A minibinder against bis(5'-nucleosyl)-tetraphosphatase

The binder covered a surface of exposed strands, with neighbouring loops and a helix, on the asymmetrical bis(5'-nucleosyl)-tetraphosphatase of an unclassified Candidatus Saccharibacteria organism. All structures and changes in binding described here were computed, not measured.

Target sequence: MEAVFDYSYGVIPLWQETEHPQILLVQHNAGHWSFPKGHPEAGETPVQTAKRELEEETGVVNVTLQETPSFKQQYTFSRNGALHHKTVTYFPAWLRDRGVSVDPEEICQHRWARPQQARELLRFQGQSNPALEAFLSWWYGASAGNTT

Starting binder, 81 residues: MKTLEERALELFDKLEKKYGLEPMILQPDFPNPNDPDPEVDMVVPIPKDESKMSPEKLKELVEDAKELFEIVKELVKEEQQ

The predicted pose of the binder on its target:
Amino acid sequence: MEAVFDYSYGVIPLWQETEHPQILLVQHNAGHWSFPKGHPEAGETPVQTAKRELEEETGVVNVTLQETPSFKQQYTFSRNGALHHKTVTYFPAWLRDRGVSVDPEEICQHRWARPQQARELLRFQGQSNPALEAFLSWWYGASAGNTT
Amino acid sequence: MKTLEERALELFDKLEKKYGLEPMILQPDFPNPNDPDPEVDMVVPIPKDESKMSPEKLKELVEDAKELFEIVKELVKEEQQ
Repeated sequence: MEAVFDYSYGVIPLWQETEHPQILLVQHNAGHWSFPKGHPEAGETPVQTAKRELEEETGVVNVTLQETPSFKQQYTFSRNGALHHKTVTYFPAWLRDRGVSVDPEEICQHRWARPQQARELLRFQGQSNPALEAFLSWWYGASAGNTT
Repeated sequence: MKTLEERALELFDKLEKKYGLEPMILQPDFPNPNDPDPEVDMVVPIPKDESKMSPEKLKELVEDAKELFEIVKELVKEEQQ
């Protein structure tokens, strides 16, 4: 059995009025919360995919996307006798306004979450979301000695 | 001889059957994306039917899953090289 490697791209959509971020999360009709993300279409770069999926799921288009740093969530499971290794890469994206219009075919609601709430919403099977934790570590300056 | 992939599939099957897990999901914890050697914490999946997960079974699951976590970390690292 061969391993299956799968790559998708998304954004961490941000609003800032204080030193703490507010993060836009979406709840899928299946019930779980996530950052906006999805698979590339033919010819797309990762950034193009992330922006398109943000628009498709939330209606948001007016953003400043930051390519570096990016934050990854990687996870592995077994299905039908094969290993599946999934990697999602998220780019921080700064919104110019908070207006959101979710796509009801996929998304049942959205939320602007503070860090602790984002941790709770994104927890899956008792596991923290590694992309969120890496993002928060970066946001609060854990990368000592490096330029911004 | 078993490959790391074959061993991992065997361990997934064993753990899912033993603990009644709906697909067991493993993810390493990478809190700093610029850290070349991040500390990896084991995160334990919790089945939907918690009545079958005693504190003793949870401890056993954590111990049983350690080998699998190391194998998966290696397989993912090899693909990215």

Step 1 tried Q27F in the binder's long loop, where the glutamine hydrogen-bonded to target Q73, Q127 and the S128 backbone and lay against Y75 and P130. The variant was predicted to be far less able to bind, and the starting design stayed. No reliable bound structure emerged, probably because a phenyl ring could not replace those hydrogen bonds.

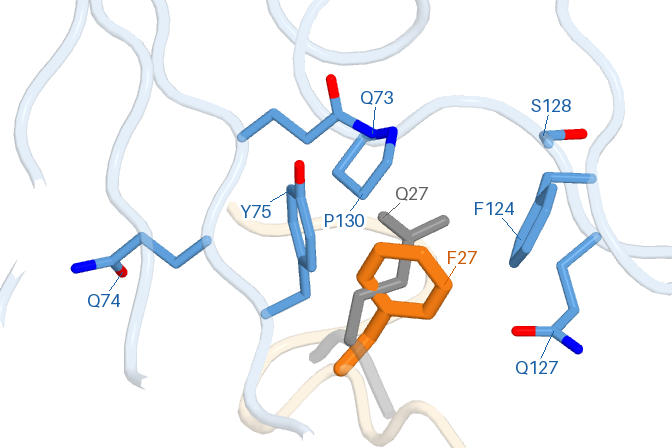
Q27F, with the old side chain gray, the new one orange and target residues, including Q73, Q127 and S128, blue. In every panel, a dashed line is a polar contact in that particular model; some don't hold up in repeat predictions, and the text doesn't count them.

Step 2 made E79H in the binder's second helix, where the glutamate touched target F5 and hydrogen-bonded to Y7. The binder was computed to be tighter than the running best, and H79 was carried forward. Histidine kept both contacts, and binder P28 came against target Q74. A largely neutral ring may have suited this aromatic patch better than a carboxylate.

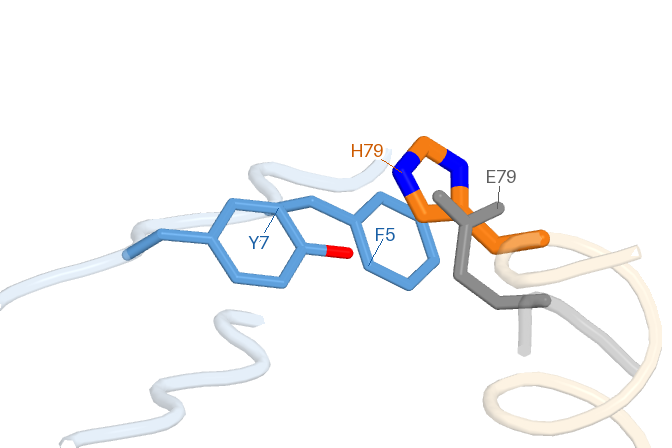
E79H beside target F5 and Y7.

Step 3 tried V76I in the same helix, where the valine rested on target H85. The mutation made predicted binding about the same and was not kept. Isoleucine leaned on target Q74 instead, suggesting room for a slightly larger aliphatic group.

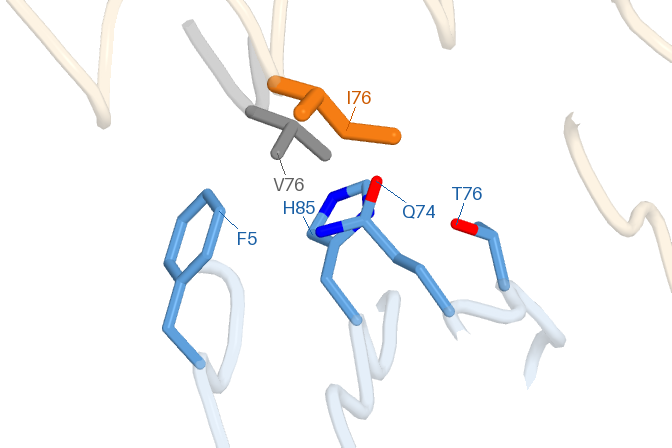
V76I with target F5, Q74, T76 and H85.

Step 4 replaced that valine, still against target H85, through V76H. The variant was expected to leave the binder less able to bind, and was dropped. Its placement on the target was uncertain. A flat, polar ring may have fitted poorly where branched hydrophobic side chains had served.

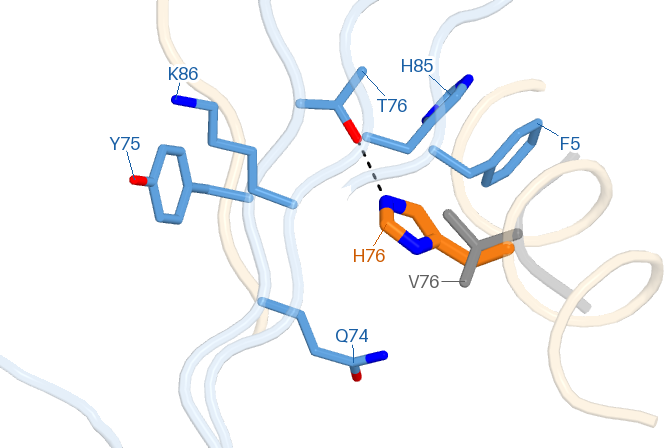
V76H near target Q74, T76 and H85.

Step 5 shortened the same neighbour of target H85 with V76A. The binder was modelled as far looser than the running best, so valine stayed. The complex could not be modelled dependably. Alanine probably lacked the hydrophobic bulk that valine and isoleucine both supplied.

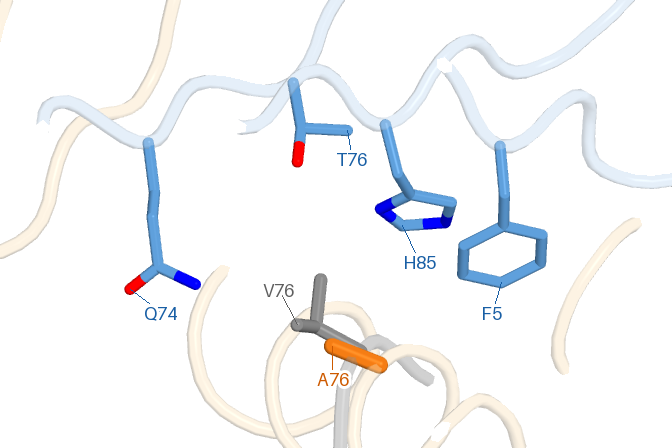
V76A with target F5, Q74, T76 and H85.

Step 6 tried I46F at a binder loop residue that only grazed target Q125. It made little difference to predicted binding and was not adopted. F46 formed a backbone-to-backbone hydrogen bond with Q125 and binder L9 reached target M1, while binder Q27 lost its bond to target S128. These shifts may have offset one another.

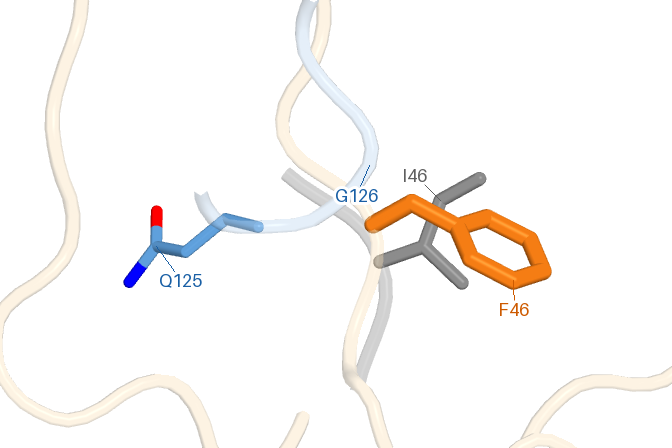
I46F beside target Q125 and G126.

Step 7 made D29P in the binder loop, where the aspartate brushed target P130. The variant was predicted to be better able to bind and became the running best. Proline had no lasting target contact, and binder Q27 lost its bond to target S128, so contacts did not explain the gain. Proline may have stiffened the loop in a useful shape.

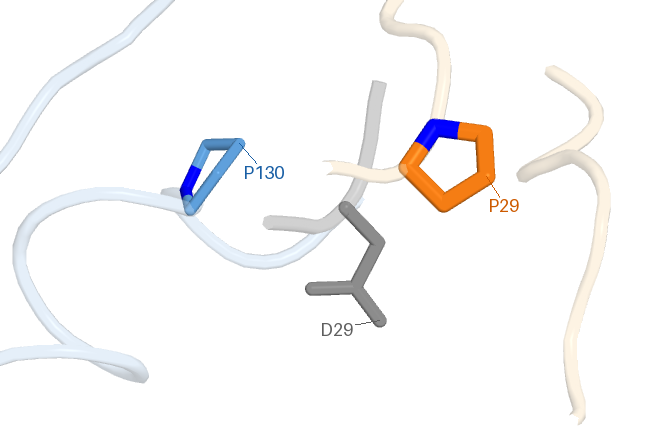
D29P near target P130.

Step 8 tried L26E at a binder loop residue whose backbone hydrogen-bonded to that of target T76. The binder was computed to be far looser than the running best, and leucine stayed. No trustworthy bound arrangement was found. Although the bond involved only backbone atoms, a charged side chain may have disturbed the packing that positioned them.

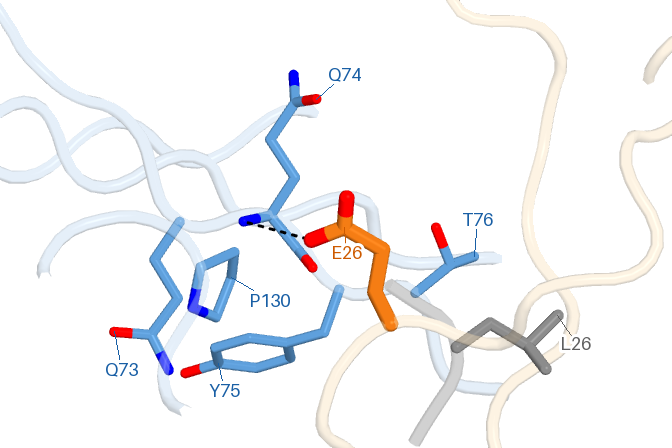
L26E with target Q74, Y75 and T76.

Step 9 repeated Q27F, now alongside P29 and H79. The glutamine still hydrogen-bonded to target Q73 and Q127 and touched Y75 and P130. The mutation made predicted binding far weaker and was discarded. The binder again could not be placed reliably, consistent with a site that preferred a slim, polar side chain.

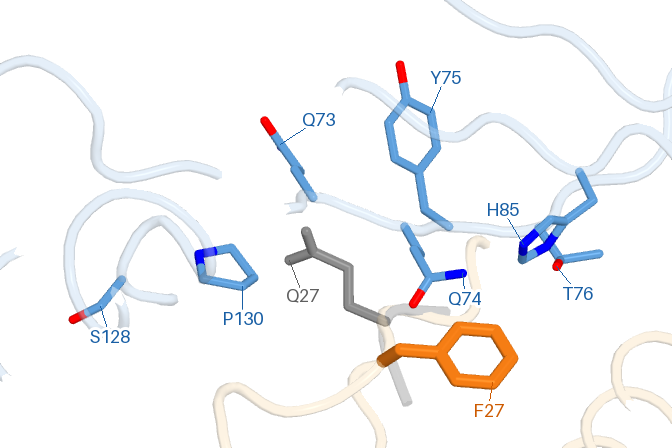
Q27F near target Q73, Y75 and P130.

Step 10 tried F30Y in the binder loop, where the ring lay against target K72 and P130. The variant was expected to bind about as well, and F30 stayed. Tyrosine touched target S128, P130 and E133, apparently trading one set of contacts for another of similar worth.

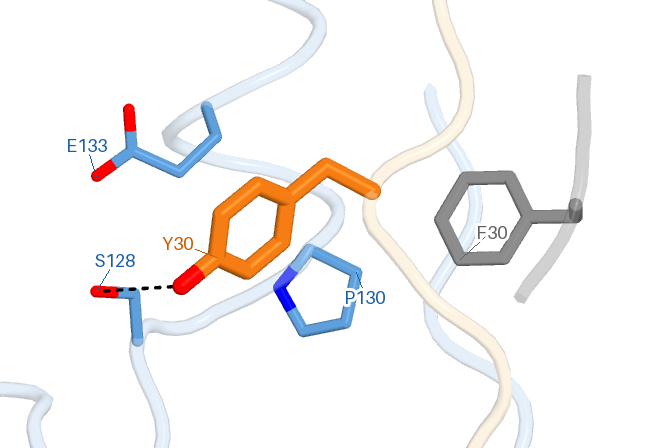
F30Y with target S128, P130 and E133, the old binder laid onto the new pose.

Step 11 made P28I in the binder loop, where the proline by then only skimmed target Q74. The binder was modelled as tighter than the running best, and I28 was kept. Isoleucine lay against Q74 and formed a backbone-to-backbone hydrogen bond with it, though binder Q27 lost its contact with target Y75 and its bond to Q127. Proline lacks a backbone NH, so replacing it probably let the loop pair more fully with the target strand.

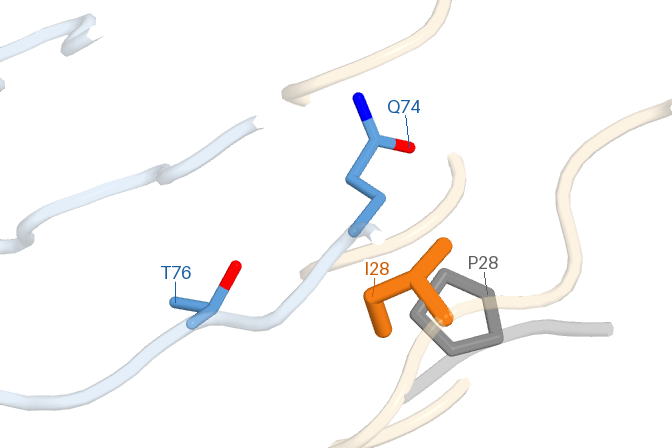
P28I beside target Q74 and T76.

Step 12 tried E16R in the binder's first helix, where the glutamate had marginal contact with target S78. It made predicted binding much weaker and was dropped. Arginine found no steady partner on the target. Binder P23 met target F124, but binder I25 lost its packing with target F77 and its backbone bond to Q125. The charge reversal may have acted indirectly by shifting the loop.

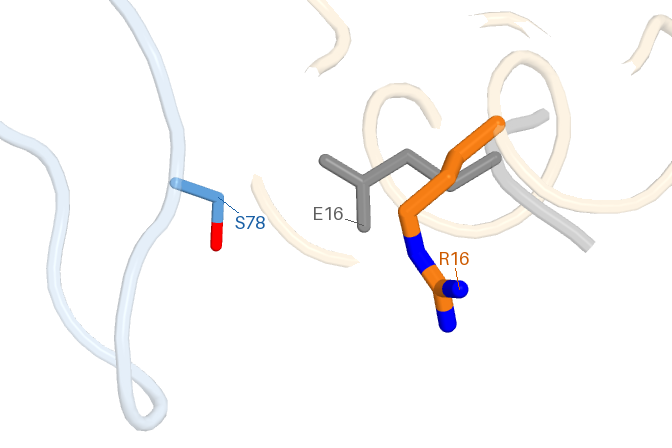
E16R near target S78.

Step 13 tried I71V at a residue of the binder's second helix that had no regular target contact. The variant was predicted to be less able to bind, and isoleucine stayed. Valine also lacked such contact. Binder Q27 regained its bond to target S128 and binder L75 met target F5, while binder L21 left target Q125 and binder N32 lost its bond to the target K72 backbone. The smaller side chain may have loosened the binder's own packing.

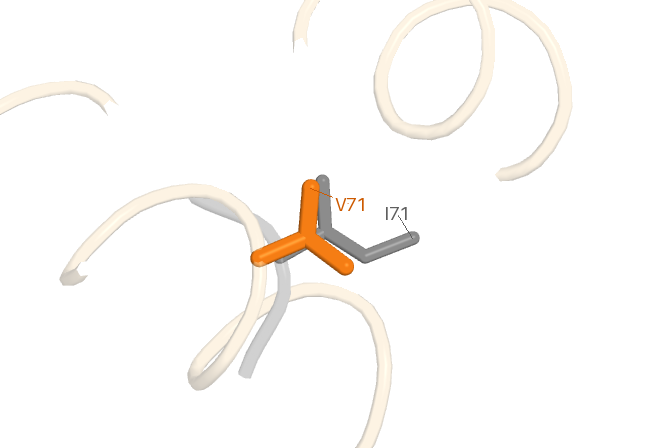
I71V, with no target residue close enough to be drawn.

Step 14 made A8K in the binder's first helix, where the alanine sat against target L83. The binder was computed to be far looser than the running best, and alanine was retained. No convincing complex emerged. A long, charged lysine probably could not fit this close hydrophobic contact.

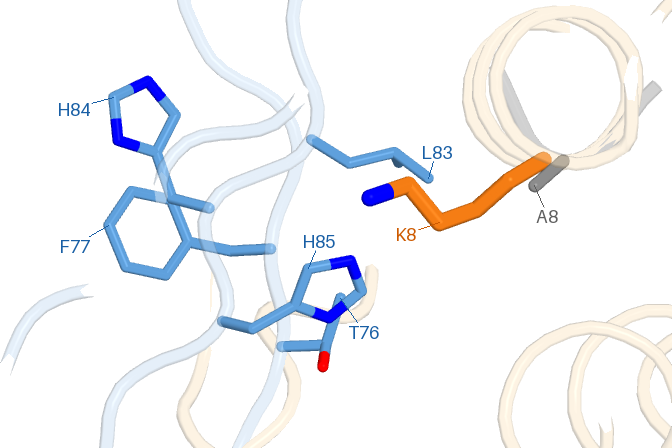
A8K laid onto the earlier design's pose, near target F77, L83 and H85.

Step 15 tried F30A, removing a binder loop ring that now lay against target K72 and Q74. Predicted binding was essentially unchanged, and the mutation was not kept. Alanine touched both residues too, suggesting that the ring added little.

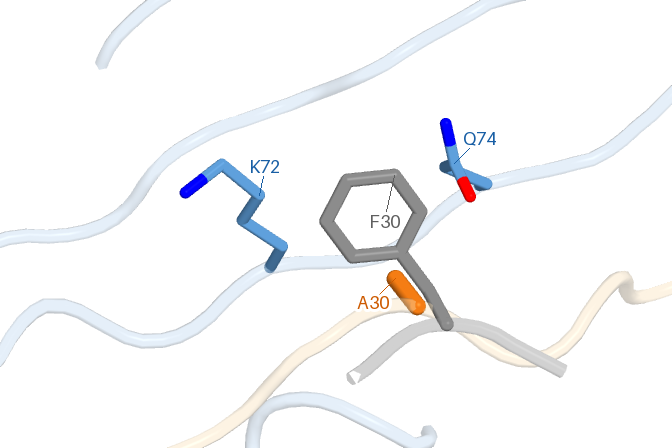
F30A beside target K72 and Q74.

Step 16 tried H79K, where the binder's histidine touched target F5 and hydrogen-bonded to Y7. The variant was expected to be about as able to bind, and histidine stayed. Lysine kept the F5 contact without the Y7 bond. The earlier gain here may therefore have come from removing a negative charge more than from adding a ring.

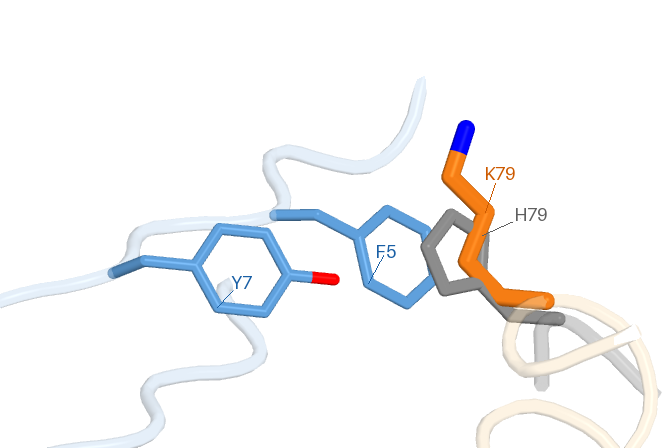
H79K beside target F5 and Y7.

The best design overall carried P28I, D29P and E79H. It was predicted to bind far better than the start, with a confidently modelled interface.

Final sequence: MKTLEERALELFDKLEKKYGLEPMILQIPFPNPNDPDPEVDMVVPIPKDESKMSPEKLKELVEDAKELFEIVKELVKEHQQ

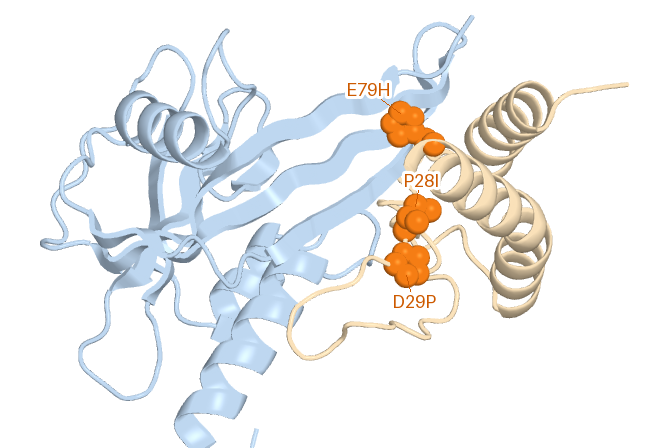
The whole final complex, with the target pale blue, the binder pale orange and the side chains that differ from the start as orange spheres.

The predictions favored a binder loop running along the target strand, with the backbones of binder L26 and I28 paired to target T76 and Q74. In that loop they preferred leucine to glutamate at 26, a glutamine at 27 bonded to target Q73, isoleucine with its free NH at 28, and proline at 29. Hydrophobic binder I25 lay against target Y75, F77 and F124, and binder L9 and F12 covered the region around target L83, though none of the three was varied.

On the binder's helices, the predictions favored a small residue at 8, valine or isoleucine at 76, and histidine or lysine at 79 against target F5. Binder positions 30 and 46 tolerated the changes tried. The changes to avoid were phenylalanine at 27, the charged replacements at 8 and 26, and alanine or histidine at 76. The predictions also favored keeping binder E16 and I71, despite their having little or no direct contact with the target.